User: The target is the bacterial Transcriptional coactivator p15 (PC4) C-terminal domain-containing protein: MATENKKPNKPLHKIRLGAIQADIWEQVPEKGQPFLTVSFTRSYKNNSDEWKNGHSFSQEHLDTLRDVTLEAKEWMRQHPLSKATAA

The starting nanobody, numbered sequentially, is: QVQLVESGGGLVQAGGSLRLSCAASGRTDDIDHVGWFRQAPGKERESVAAIMWSGGIPHYADSVKGRFTISRDNSKNTVYLQMNSLKPEDTAVYYCAAGSTVLSTDPSDYDYWGQGTQVTVSS

In silico complex, binder last:
């Protein structure tokens, strides 16, 4: 009988370089230390000229995705979670 | 809230260097990241460089990579843009901007803006 404590409503931090975005989330398990995850999306216009987000990336986006990944990794390194149990 | 004041602009010959400064004051604990933008006459404002307020890996526009360096002085709440090997196409008004939530190349993600400082590069 698992119980989820909280689900985040929004990410702790976002990175947006060109069309590529990263969202950084805090995950807080019932037991254990909290940890960070990151999700990546690509913005594009559909045939109706509406902006959408996808999870696939063409070759032309990969250099930017690399940069977004490096930025996210560095942000996560600099912002250790305060939810760790203090000694 | 946050006030940003740019300085260091001016007229310089092509190939020269300038260092722009952006002094932040007010509620600076609200700042997550800082960027430099520029706008040339008849063009849209574009991202030049960005860095997290806490420091980290800077991001640069392709047109300035290897020539410009963004940095922050921890003791002065000041961000710098060192501009080397300047070209006439670098002529623009340069703006310092700060955001509270999103590291971004999109100006709409920046909440605080300085007044701008003119950089003119003569050939």
């Amino acid at each position: 009988m698992a119980t989820e404590n909280k689900k985040p409503n929004k990410p702790l931090h976002k990175i947006r370089l060109g069309a590529i975005q990263a969202d950084i989330w805090e995950q807080v398990p019932e037991k254990g230390q909290p940890f960070l995850t990151v999700s990546f999306t690509r913005s594009y216009k559909n045939n109706s000229d509406e902006w959408k987000n996808g999870h696939s990336f063409s070759q032309e986006h990969l250099d930017t995705l690399r940069d977004v990944t490096l930025e996210a990794k560095e942000w996560m390194r600099q912002h250790p979670l305060s939810k760790a149990t203090a000694a | 809230q946050v006030q940003l004041v740019e300085s260091g602009g001016g007229l310089v010959q092509a190939g020269g260097s300038l260092r722009l400064s952006c002094a932040a004051s007010g509620r600076t604990d609200d700042i997550d990241h800082v960027g430099w933008f520029r706008q040339a006459p008849g063009k849209e404002r574009e991202s030049v460089a960005a860095i997290m307020w806490s420091g980290g890996i800077p991001h640069y526009a392709d047109s300035v990579k290897g020539r410009f360096t963004i940095s922050r002085d921890n003791s002065k709440n000041t961000v710098y843009l060192q501009m080397n090997s300047l070209k006439p196409e670098d002529t623009a008004v340069y703006y310092c901007a700060a955001g509270s939530t999103v590291l971004s190349t999109d100006p709409s993600d920046y909440d605080y803006w300085g007044q701008g400082t003119q950089v003119t590069v003569s050939s």

Advisor: Every structure and binding outcome here is computed rather than measured.

User: The first candidate combines Asp32Asn, Met52Arg, Pro58Thr and Leu103Phe. On the target, Asp32 hydrogen-bonds to His13, Met52 rests against Glu74 and Trp75, Pro58 grazes Glu71, and Leu103 pairs backbones with Lys14 and Arg16 while touching Ile15 and Glu71. Good or bad for predicted binding?

Advisor: Bad. No reliable pose emerges, so no single substitution can be blamed.

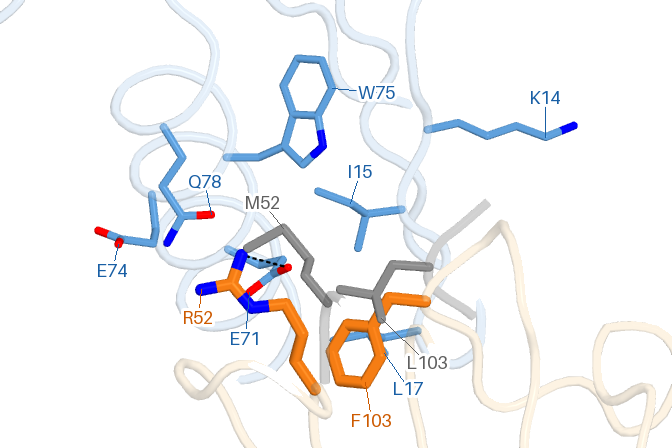
Leu103Phe and Met52Arg near target Ile15, Glu71 and Glu74, with old side chains gray, new ones orange and target residues blue. Only one of the repeated predictions is pictured each time, with dashes for its possible hydrogen bonds; some don't hold up in repeat predictions, and the text doesn't count them.

User: Evaluate Gly55Pro, Ile57Leu and Val102Lys. Gly55's backbone bonds to target Gln78, Ile57 contacts Leu70 and Glu74, and Val102 meets Lys14.

Advisor: Predicted affinity decreases, and the placement is uncertain. Proline may strain CDR2, or the new lysine may repel target Lys14.

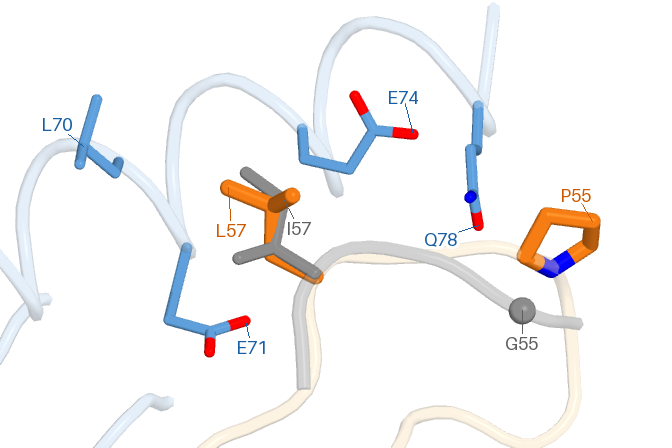
Ile57Leu and Gly55Pro overlaid on the earlier pose, near target Leu70, Glu74 and Gln78.

User: Are Met52Arg, Val102Ser and Asp106Tyr together predicted to strengthen or weaken binding? Met52 touches target Glu74 and Trp75, Val102 touches Lys14, and Asp106 has no lasting partner.

Advisor: Strengthen it, making this the reference. The pose shifts: Arg52 forms a salt bridge with target Glu71, Ser102 hydrogen-bonds to His13, and Tyr106 lies against Arg16 and bonds to Gly18's backbone. Binder His59 and Lys65 also reach target Asp67 and Asp63, respectively. Better pairing with this acidic helix plausibly helps offset lost backbone bonds to Gln78 and Lys14.

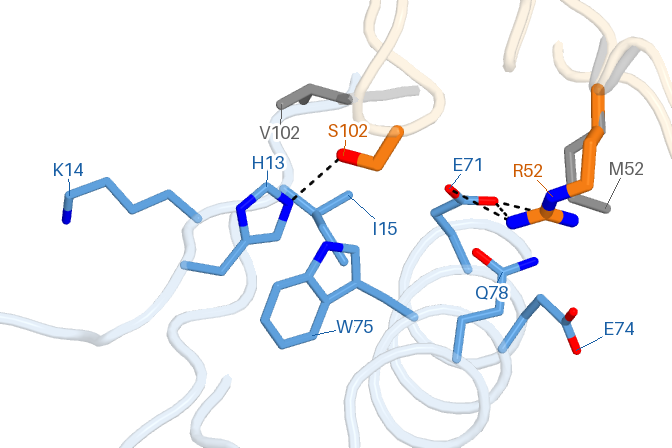
Met52Arg and Val102Ser near target His13 and Glu71, with the old binder overlaid on the new pose.

User: Which direction does predicted binding move with Tyr106Trp? The tyrosine contacts target Arg16 and Gly18.

Advisor: Downward. Tryptophan keeps both and reaches target Trp51, but binder Lys65 loses its salt bridge to Asp63. The larger ring may nudge the nanobody aside.

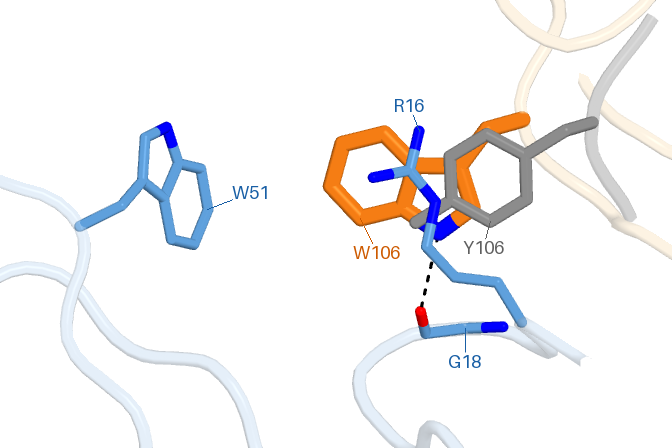
Tyr106Trp beside target Arg16, Gly18 and Trp51.

User: I'm tempted to drop Pro58Thr, since Pro58 only brushes target Asp67. Would I miss a better binder?

Advisor: Yes, keep it: predicted binding improves greatly, and it becomes the reference. Threonine also only brushes Asp67, but Arg52 gains a hydrogen bond to target Gln78, and Ile57 settles against Glu74. Replacing proline may let CDR2 seat better.

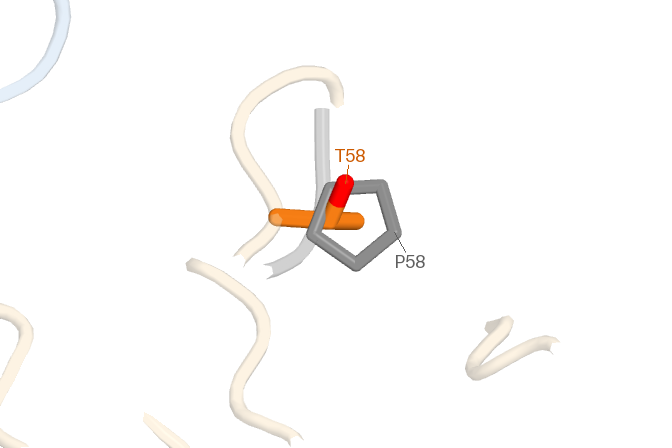
Pro58Thr, with no target residue close enough to draw.

User: Good or bad: Arg52Ala, Leu103Ile, Ser108Arg and Asp109Glu? Arg52 engages target Glu71, Glu74 and Gln78, and Leu103 contacts Leu17 and Glu71. Ser108 skims Arg16, with which Asp109 forms a salt bridge.

Advisor: Very bad, by prediction. Ala52 hardly reaches Glu71, Ile103 lacks leucine's backbone bond to it, and positions 108 and 109 disengage. Losing both salt bridges probably contributes.

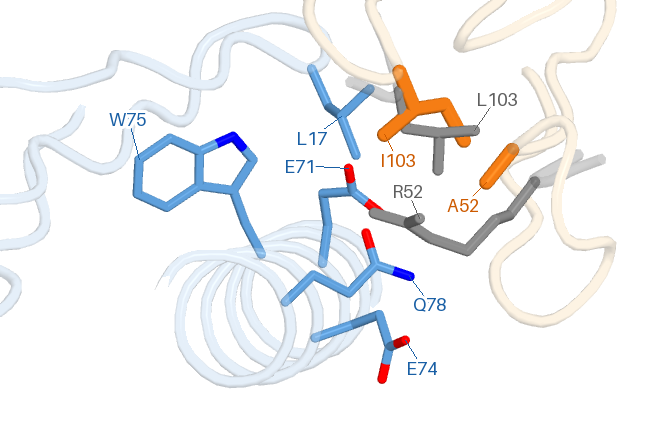
Leu103Ile and Arg52Ala near target Leu17, Glu71 and Glu74.

User: Evaluate Arg52Asp, Thr101Pro, Leu103Phe and Asp109Ser. Arg52 and Leu103 hold target Glu71, Thr101 grazes His13 and Trp75, and Asp109 pairs with Arg16.

Advisor: Predicted affinity falls sharply, without a dependable pose. Aspartate facing the target's glutamates is one plausible cause.

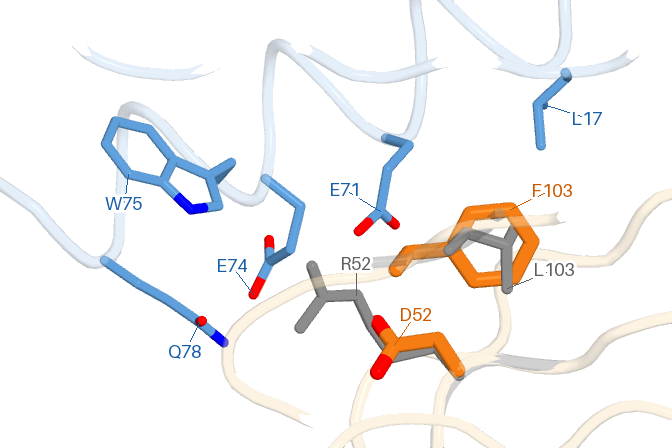
Leu103Phe and Arg52Asp overlaid on the earlier pose, near target Leu17, Glu71 and Glu74.

User: Is Ser102Gly predicted to strengthen or weaken binding? Serine hydrogen-bonds to target His13 and touches Glu71.

Advisor: Weaken it. Glycine only skims His13 and Lys14, and binder Leu103 loses its bond to Glu71, though CDR3 gains bonds to Arg16's backbone. Serine's hydroxyl likely helps position the loop.

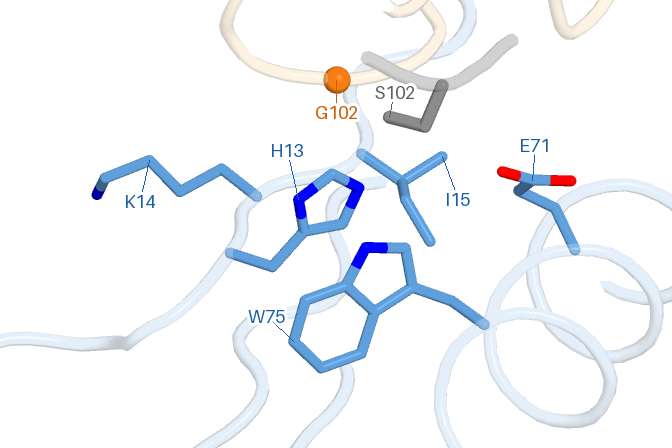
Ser102Gly near target His13, Lys14 and Glu71.

User: Where does predicted binding go with Ile57Asp, Ser102Val, Leu103Pro and Tyr106Asp? Ile57 covers target Leu70, Glu71 and Glu74, Ser102 bonds to His13, Leu103 to Glu71, and Tyr106 to Gly18.

Advisor: Steeply downward, with no trustworthy pose. Asp57 would face acidic neighbors, and proline lacks a backbone NH to donate, so either could contribute.

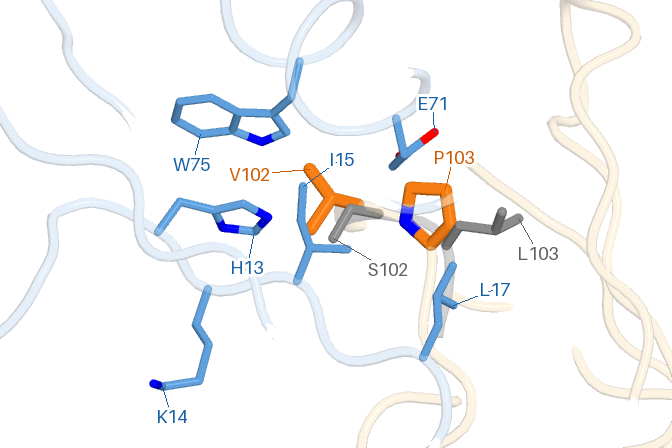
Ser102Val and Leu103Pro overlaid on the earlier pose, near target His13, Leu17 and Glu71.

User: Would I miss a better binder by dropping Arg52Pro with Ile57Leu and Ser102Ala? Arg52 and Ile57 contact target Glu71 and Glu74, while Ser102 bonds to His13.

Advisor: No, predicted binding declines greatly. Pro52 scarcely meets Glu71, Leu57 retains only Leu70, and Ala102 moves to Lys14. Binder His59 also releases Thr64 and Asp67, suggesting a looser hold on the helix despite gains elsewhere.

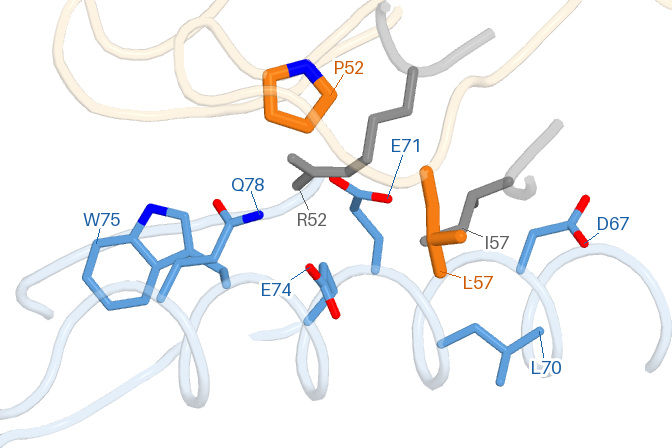
Ile57Leu and Arg52Pro near target Leu70, Glu71 and Glu74.

User: Good or bad: Arg52Met, Ile57Asp and Tyr106Asp? Arg52 and Ile57 meet target Glu71 and Glu74, and Tyr106 lies on Arg16.

Advisor: The prediction is very bad, and the pose is unresolved. Removing a positive charge while adding negative ones probably suits the acidic helix poorly.

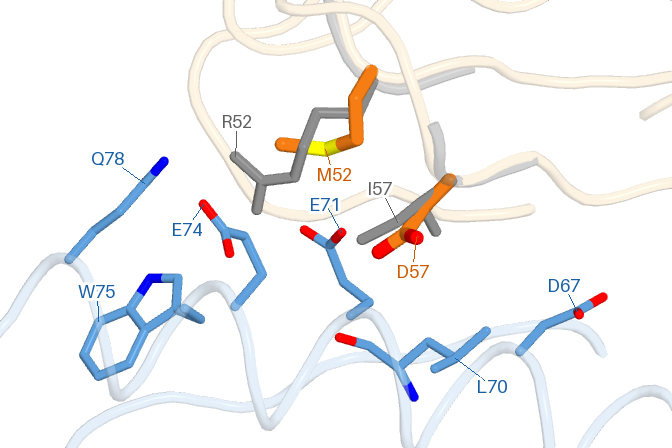
Arg52Met and Ile57Asp overlaid on the earlier pose, near target Leu70, Glu71 and Glu74.

User: Evaluate Asp32Asn, Thr101Ser, Pro107Glu and Ser108Glu. Asp32 sits near the similarly charged target Glu71, Thr101 brushes His13 and Trp75, Pro107 has no regular partner, and Ser108 grazes Arg16.

Advisor: Predicted affinity increases, giving a new reference. Glu108 forms a salt bridge with Arg16, and binder Ser102 gains a bond to Glu71, although Leu103 leaves Leu17. Asn32, Ser101 and Glu107 make little or no contact. The added bridge and reduced repulsion may both help.

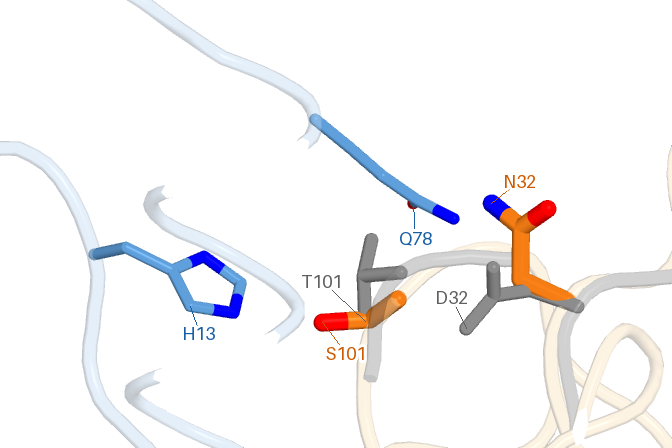
Thr101Ser and Asp32Asn near target His13 and Gln78.

User: Should His33Ile, Gly55Arg and Leu103Phe strengthen or weaken binding? His33 and Gly55 lack steady contacts, while Leu103 touches target Glu71 and bonds to it through its backbone.

Advisor: They are predicted to weaken it greatly. Ile33 stays unengaged, and Arg55 pairs with target Glu74 but approaches Arg77. Phe103 touches Leu17 and Glu71 without the backbone bond, and binder Ile57 leaves Glu71. Repulsion and these losses may outweigh the new bridge.

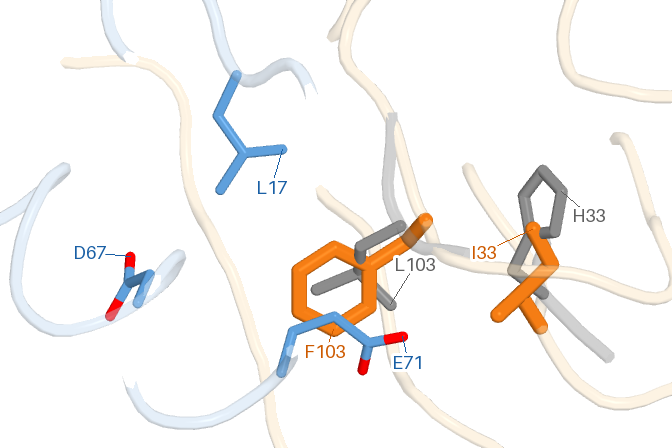
Leu103Phe and His33Ile near target Leu17, Asp67 and Glu71.

User: Which direction does predicted binding move with Glu108Asp? Glutamate forms a salt bridge with target Arg16.

Advisor: It stays about flat, so Glu108 remains. Aspartate keeps the bridge, suggesting that charge matters more than length here.

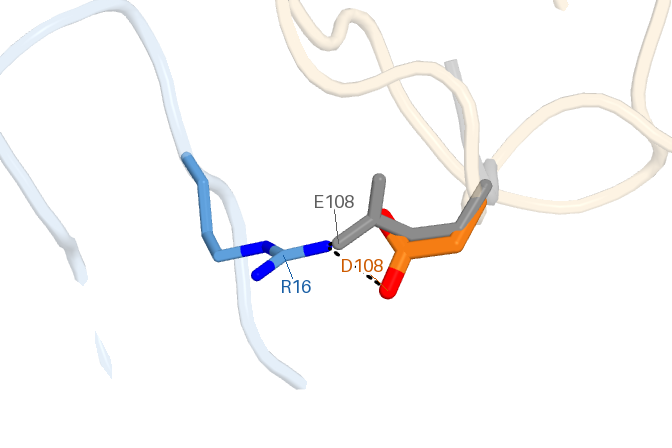
Glu108Asp beside target Arg16.

User: I'm tempted to drop Ser54Tyr with Thr58Ile and Asp109Gln. Ser54 skims target Gln78, Thr58 skims Asp67, and Asp109 pairs with Arg16. Would I miss a better binder?

Advisor: No, predicted binding is much weaker. Tyr54 and Gln109 find no stable partners, Ile58 still skims Asp67, and binder Ser102 loses its bond to Glu71. The missing Arg16 salt bridge is a likely contributor.

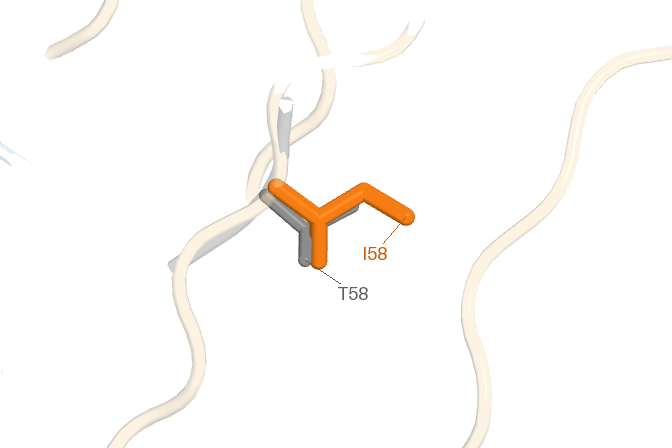
Thr58Ile, with no target residue within drawing range.

User: Good or bad: Ser101Trp, Ser102Thr, Leu103Tyr and Tyr106Asp? Ser101 brushes target His13, Ser102 bonds to His13 and Glu71, Leu103 to Glu71, and Tyr106 to Gly18.

Advisor: Very bad in the prediction, with no credible pose. Bulkier side chains may crowd CDR3, though no individual cause is established.

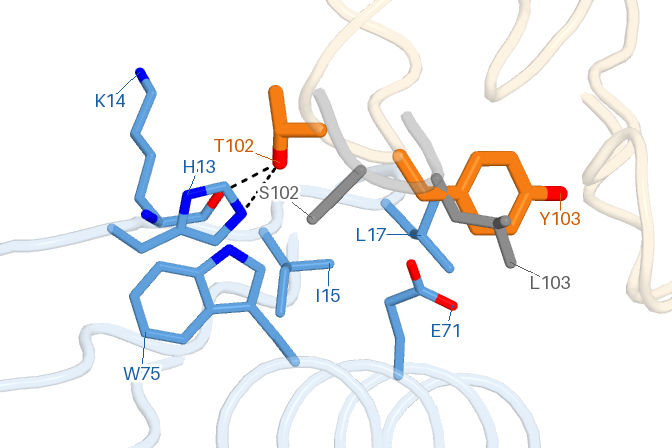
Leu103Tyr and Ser102Thr near target His13, Leu17 and Glu71.

User: Which design is best overall, and what does this target want?

Advisor: The reference carrying Asp32Asn, Met52Arg, Pro58Thr, Thr101Ser, Val102Ser, Asp106Tyr, Pro107Glu and Ser108Glu is predicted to bind far better than the start, with a confidently modelled interface: QVQLVESGGGLVQAGGSLRLSCAASGRTDDINHVGWFRQAPGKERESVAAIRWSGGITHYADSVKGRFTISRDNSKNTVYLQMNSLKPEDTAVYYCAAGSSSLSTYEEDYDYWGQGTQVTVSS

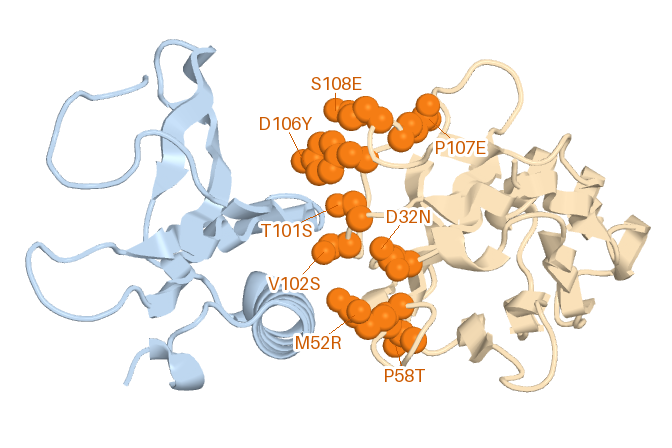
The final complex, with the target pale blue, the binder pale orange and substituted side chains as orange spheres.

Along the target's acidic helix, the predictions favor Arg52 against Glu71 and Gln78, hydrophobic Ile57 over Leu70, His59 bonding to Asp67, and Lys65 opposite Asp63. Threonine outperforms proline at binder position 58, apparently indirectly.

In CDR3, they favor small, polar Ser102 between target His13 and Glu71, and Leu103 with its backbone bond to Glu71. Binder Thr105 pairs backbones with target Arg16, whose side chain suits Tyr106's ring, either acid at 108, and Asp109.

They disfavor glycine at binder position 102 and tryptophan at 106. Losing Arg52 or Asp109, putting aspartate at 57, and replacing Leu103 also look risky, though that evidence comes only from combined substitutions.